# Side-chain substitutions in a nanobody against a Bacillus phage tail protein

The site on this Bacillus phage tail protein poses a mixed chemical problem. Its strands and helices offer hydrophobic side chains, interspersed with acidic residues and backbone groups. A binder has to cover the nonpolar surface without burying polar atoms that lack partners.

Target sequence: MAFPVNKVLLTKEQVSNNQGFVLLGIKDWYEYEDGQKKPQATGVKYTCLLKGMEYEKIEVKVPFDRGALHIEPEELESAGGEIPVDFDGFEGKFYVNTNGSRAMADVSFKAKSIFADDSSVVEDWVAN

Starting nanobody (VHH) sequence: EVQLVESGGGLVQAGGSLRLSCVASGISSMSFFVAWYRQPPGNERDWVATIIGLVTLYADSVKGRFTVSRDNAKNTLYLQMNSLEPEDTATYYCWDKSAKIWGQGTLVTVSS

In silico complex, binder last:
């Protein structure tokens, strides 16, 4: 197997090039057991724009764990379909995806919480 | 119709170098997740190197010998291959995750 034997993790700073995320979409995230979709959502998939990466999009999964913060679809709609966001506990993980016709290197993104980004107020003035 | 076109393959002696290119067309930019794979004769296609955003990752068998890079202005992904070994003989493929497409491949043959 040509894939790394050690766990390879990406930080949110590496993924966003320290330029932040913009939330564009929200949908339920389901896990599968024995090839079947579980009946209840495990959490939420947040589709986010990567401002520092020529505006590429990623999906970040945030599970329904105790204390996890989420953004509701109504909040996104009220904000006009875009919200600058940040994450707590963000992790990008390289893995082997075997769901297709061949094994492929892939990446998944998870976080413990998502929240509207208020960091631009303070950290923007510090950036110079 | 998005296309990826690899080039730069050929015959090289062990210890030699080659630079592969993968040019994307039909899109304004390659995705932030692009990769090189290779398929040795008679074997499965296997992972070589990935760029995801600013991060580069390499298979253990090529670390220190291969360098992946990209030029966004030219919409091109590169693989610089140094200290080539006969085990590097394969057809090399470019992969763009967002478009979910492969290139046609470019053959690299390393003779001993």
């Amino acid at each position: 197997m040509a894939f790394p034997v050690n766990k390879v993790l990406l930080t949110k700073e590496q993924v966003s090039n320290n330029q932040g995320f913009v939330l564009l979409g929200i949908k339920d995230w389901y896990e599968y057991e024995d090839g079947q979709k579980k009946p209840q959502a495990t959490g939420v998939k947040y589709t986010c724009l990567l401002k520092g990466m020529e505006y590429e999009k990623i999906e970040v999964k945030v599970p329904f764990d105790r204390g996890a913060l989420h953004i509701e679809p109504e909040e996104l709609e009220s904000a006009g379909g875009e919200i600058p966001v940040d994450f707590d506990g963000f992790e990008g993980k390289f893995y082997v995806n075997t769901n297709g016709s061949r094994a492929m290197a892939d990446v998944s993104f998870k976080a413990k919480s998502i929240f509207a980004d208020d960091s631009s107020v303070v950290e923007d003035w510090v950036a110079n | 119709e998005v296309q990826l076109v690899e080039s730069g393959g050929g015959l090289v002696q062990a210890g030699g170098s080659l630079r592969l290119s993968c040019v994307a067309s039909g899109i304004s930019s390659m995705s932030f997740f692009v990769a090189w794979y290779r398929q040795p004769p008679g074997n499965e296609r296997d992972w070589v190197a990935t760029i995801i955003g600013l991060v580069t990752l390499y298979a253990d068998s090529v670390k220190g010998r291969f360098t992946v890079s990209r030029d966004n202005a030219k919409n091109t992904l590169y693989l610089q291959m140094n200290s080539l070994e006969p085990e590097d003989t394969a057809t090399y493929y470019c992969w763009d995750k967002s478009a979910k497409i492969w290139g046609q491949g470019t053959l690299v043959t390393v003779s001993s």

Numbering runs sequentially along each chain, with no antibody scheme applied. All structures and changes in binding described here are computed, and none is measured. Each mutant is made from, and compared with, the best design so far, called the reference.

## M to N at position 30

M to N at position 30 is predicted to be roughly neutral for binding. Both side chains only graze target E56 from CDR1, so there is apparently little to gain or lose. Binder F33 picks up target A105 and binder W47 picks up target V96, without evident benefit. The reference is unchanged.

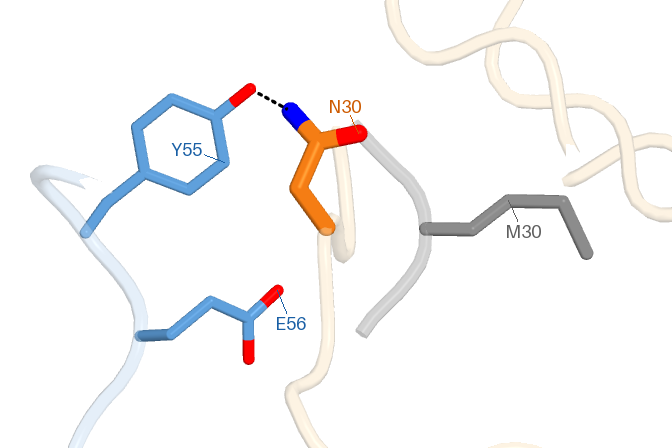
M to N at position 30 near target Y55 and E56, with the old side chain gray, the new one orange and target residues blue. The close-ups each come from a single predicted structure, whose polar contacts are dashed; the text goes by what most predictions agree on, which may be fewer bonds.

## F to R at position 33

With F to R at position 33, the binder is expected to bind far less tightly. The CDR1 phenyl ring lies against target D106 and V107, whereas the mutant has no reliable pose. Although R could in principle pair with D106, a flexible, charged chain is probably a poor substitute for the ring.

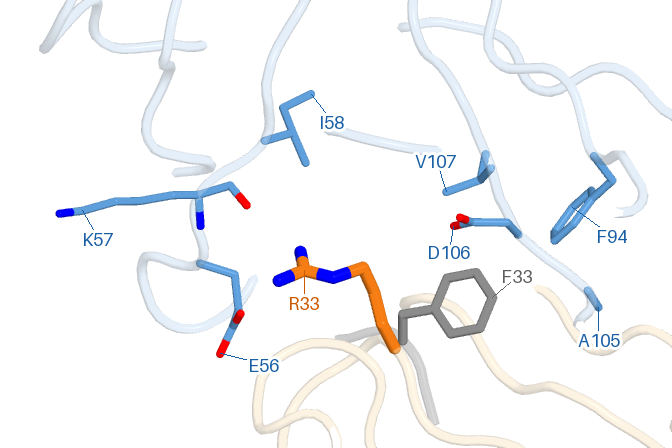
F to R at position 33, overlaid on the reference pose, with target residues including F94, D106 and V107.

## F to L at position 33

The mutant with F to L at position 33 engages the target less strongly than the reference in the prediction. L retains target D106 and V107 and adds A105, while binder W47 trades target A105 for V96 and other framework contacts rearrange. Hydrophobicity alone seems insufficient here, perhaps because L lacks the broad face of F, which is retained.

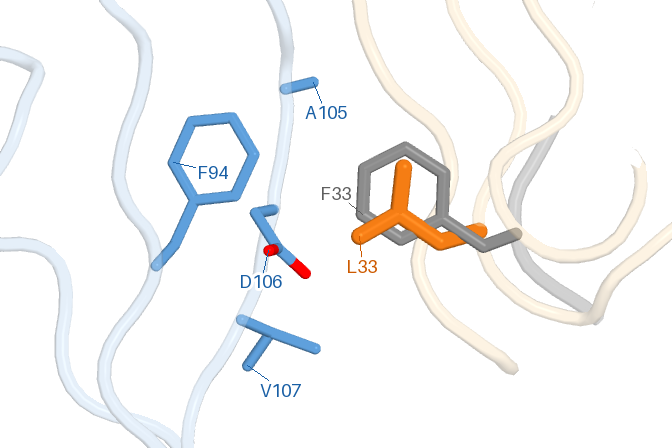
F to L at position 33, with target F94, A105, D106 and V107.

## L to K at position 57

The computed result for L to K at position 57 is severely impaired binding. In CDR2, L57 rests on target V8 and F94, and with K no dependable pose emerges. The likely cause is the cost of placing a charge against this nonpolar patch.

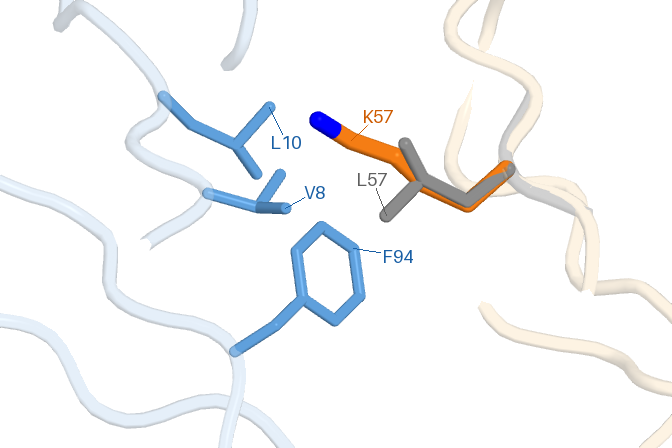
L to K at position 57, overlaid on the reference pose, with target V8, L10 and F94.

## V to P at position 55

V to P at position 55 probably leaves the binder with much weaker predicted binding. V55 sits against target L10 and Q14, and the mutant cannot be placed with confidence. P restricts the backbone and removes an amide hydrogen, which may distort CDR2.

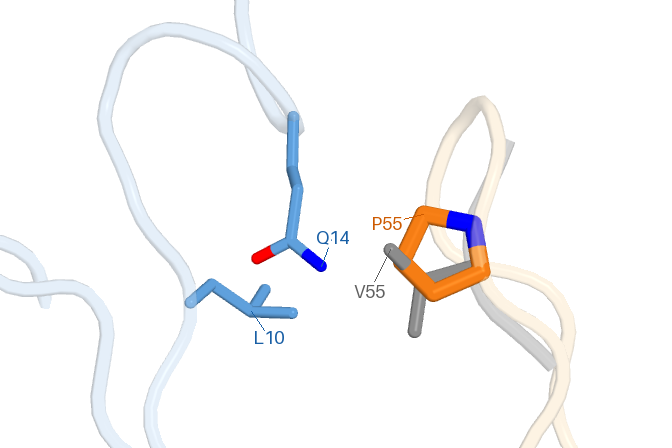
V to P at position 55, overlaid on the reference pose, with target L10 and Q14.

## G to V at position 53

G to V at position 53 is predicted to be strongly detrimental. Binder G53, in CDR2, makes only marginal contact with target M53, and the mutant yields no trustworthy pose. A side chain branched next to the backbone may not suit the local space or loop conformation. The starting design remains the reference.

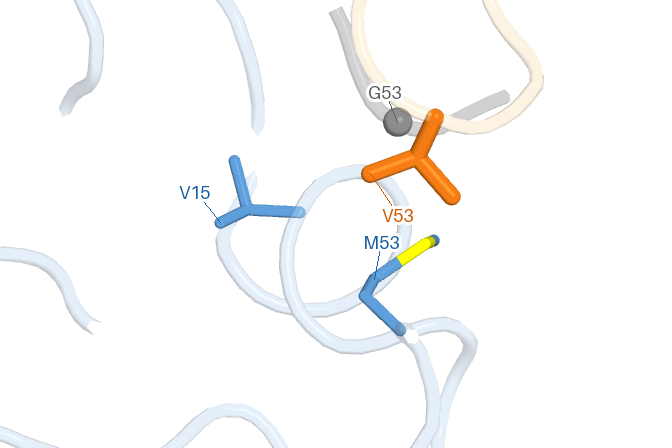
G to V at position 53, overlaid on the reference pose, with target V15 and M53.

## L to F at position 57

With L to F at position 57, the binder is expected to bind more tightly. F keeps target V8 and F94 and also reaches L10, suggesting that the larger ring covers this hydrophobic patch more fully. Binder L54 loses target N17. Binder F33 and W47 gain the same contacts as in the neutral position 30 mutant, so those are unlikely to explain the gain. This mutant becomes the reference.

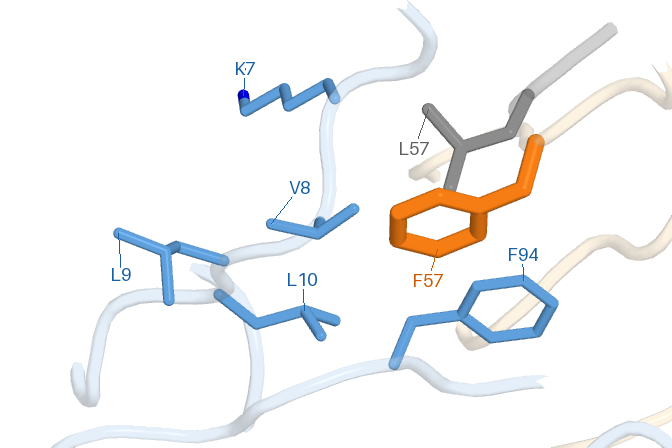
L to F at position 57, with target K7, V8, L9, L10 and F94.

## K to G at position 97

The mutant with K to G at position 97 is modelled as engaging the target far less strongly. The salt bridge from CDR3 to target D106 gives way to a glancing contact, and the pose shifts. Binder F33 and L54 find new contacts, but binder W47 loses target F94, V96 and A105. The charge pair plausibly anchors the orientation, although the flexibility of G may also matter. K97 stays.

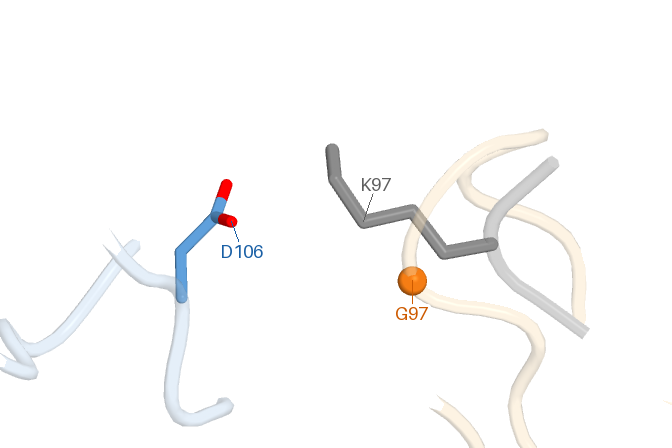
K to G at position 97, with target D106.

## G to N at position 53

The prediction for G to N at position 53 is improved binding. Where G hardly meets the target, N hydrogen-bonds to the backbone of target Q14 and V15 and packs against target M53. Its amide seems to satisfy backbone groups in a way that the side chain of V cannot. Nearby, binder F32 trades target V15 for F109, and binder F33 gains target F94 as binder I52 loses F94 and V107. The new reference carries both N53 and F57.

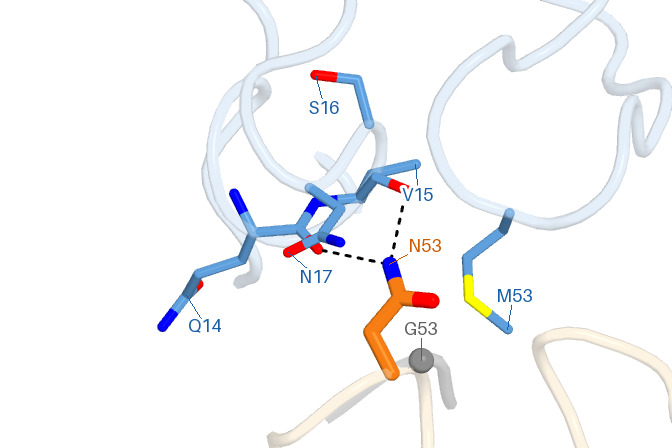
G to N at position 53, with target Q14, V15, S16, N17 and M53.

## Y to S at position 58

Y to S at position 58 probably leaves predicted binding about as tight as before. Neither residue makes a persistent contact with the target, which would explain why this CDR2 position tolerates losing a ring. The substitution is not carried forward.

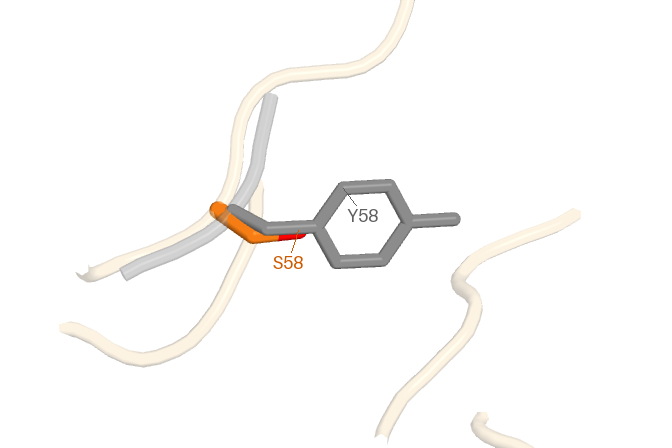
Y to S at position 58, with no target residue near enough to be drawn.

## S to H at position 31

S to H at position 31 is predicted to be detrimental to binding. S only brushes target E56, while H packs against it and forms a hydrogen bond. However, binder N53 loses its bond to the target V15 backbone and binder F33 loses target F94, even as binder F32 and I52 regain earlier contacts. The new CDR1 bond may come at the expense of a better arrangement nearby, and S31 is kept.

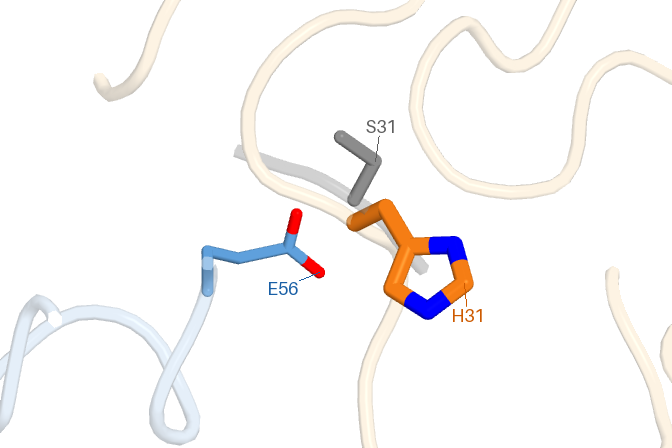
S to H at position 31, with target E56.

## N to V at position 53

With N to V at position 53, the binder is expected to bind much less tightly, and no credible pose is found. V cannot reproduce the side-chain hydrogen bonds to the backbone of target Q14 and V15. Since V also fares far worse than G, its branched shape is probably a liability in itself.

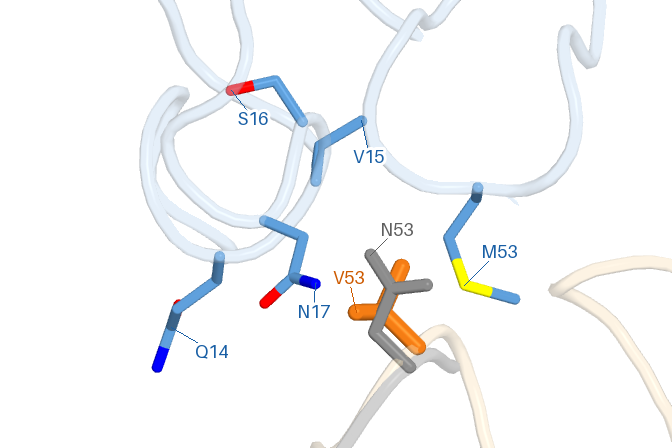
N to V at position 53, overlaid on the reference pose, with target Q14, V15, S16, N17 and M53.

## V to L at position 55

The mutant with V to L at position 55 is computed to engage the target less strongly. L contacts target L10 and Q14 just as V does, but binder I52 loses its hold on L10. The longer side chain may crowd that neighbor, so V remains.

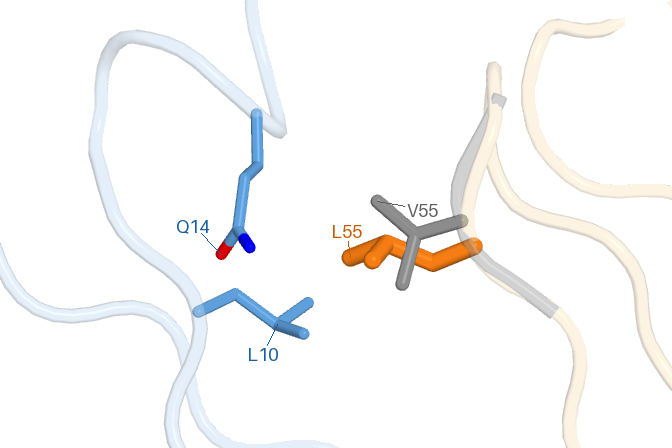
V to L at position 55, with target L10 and Q14.

## F to Y at position 33

The modelled result for F to Y at position 33 is a large loss of binding. F33 now packs against target F94, A105, D106 and V107, and adding a hydroxyl leaves no well-defined pose. Together with the R and L mutants, this suggests a snug site that suits a plain phenyl ring and has no room or partner for the hydroxyl.

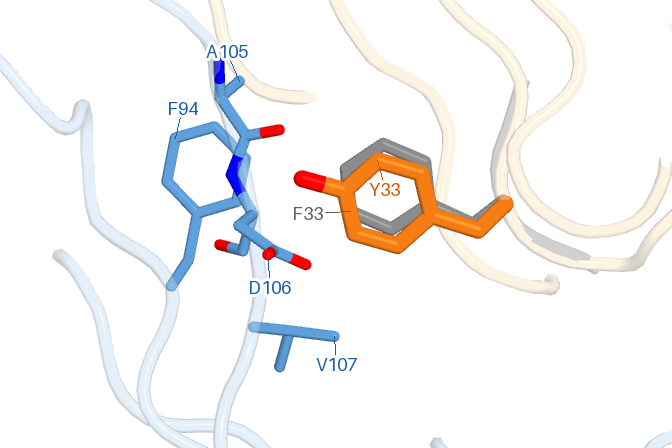
F to Y at position 33, overlaid on the reference pose, with target F94, A105, D106 and V107.

## F to I at position 32

F to I at position 32 probably leaves the binder far weaker in predicted affinity. In CDR1, F32 nestles among target L50, M53, E56, I58 and F109, whereas the mutant cannot be positioned reliably. The smaller, branched I presumably fails to fill this largely hydrophobic pocket.

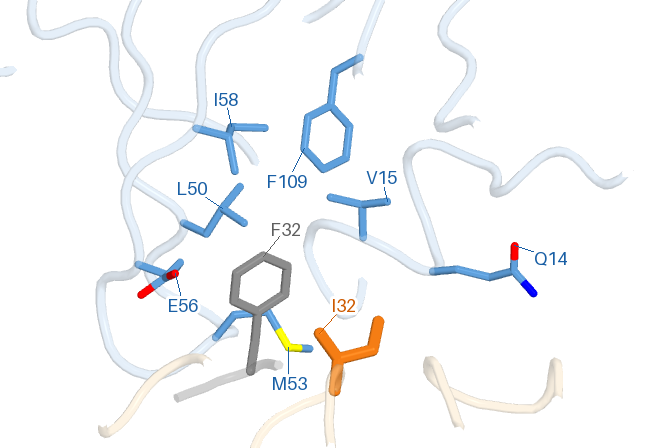
F to I at position 32, overlaid on the reference pose, with target residues including L50, M53, E56, I58 and F109.

## F to L at position 57

F to L at position 57 is predicted to be detrimental relative to the reference. L keeps target V8 and F94 but gives up L10. Binder F32 loses target F109, and binder I52 replaces F33 against target F94. This reversal indicates that the ring still contributes when N53 is present, and F57 is retained.

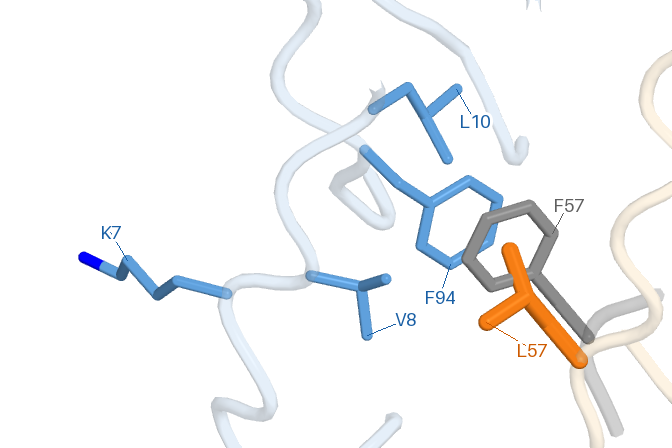
F to L at position 57, with target K7, V8, L10 and F94.

## The resulting design and what the target favors

The best design carries L to F at position 57 and G to N at position 53. It is predicted to bind far better than the starting nanobody, with moderate confidence in the modelled interface.

Final sequence: EVQLVESGGGLVQAGGSLRLSCVASGISSMSFFVAWYRQPPGNERDWVATIINLVTFYADSVKGRFTVSRDNAKNTLYLQMNSLEPEDTATYYCWDKSAKIWGQGTLVTVSS

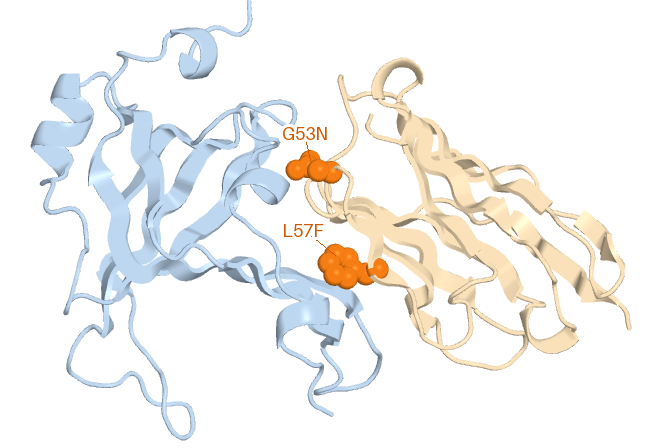
The whole final complex, with the target pale blue, the binder pale orange and the side chains that differ from the start as orange spheres.

The predictions favor phenyl rings on the target's hydrophobic patches: binder F32 among target L50, M53, I58 and F109, binder F33 over target F94 and A105 to V107, and binder F57 across target V8, L10 and F94. They also favor a compact V55 against target L10 and Q14, the N53 amide at the backbone of target Q14 and V15, and the positive charge of K97 beside target D106. Binder Y37, W47, W95 and W102 cover target F94, V96, M104 and A105 between them, but remain untested. Binder positions 30 and 58 appear to contribute little.

The same predictions argue against aliphatic replacements for the phenyl rings, a positive charge at binder position 33 or 57, and a hydroxyl on the ring at 33. They also disfavor V at 53, P or L at 55, G at 97, and H at 31, where an added hydrogen bond accompanies weaker computed binding.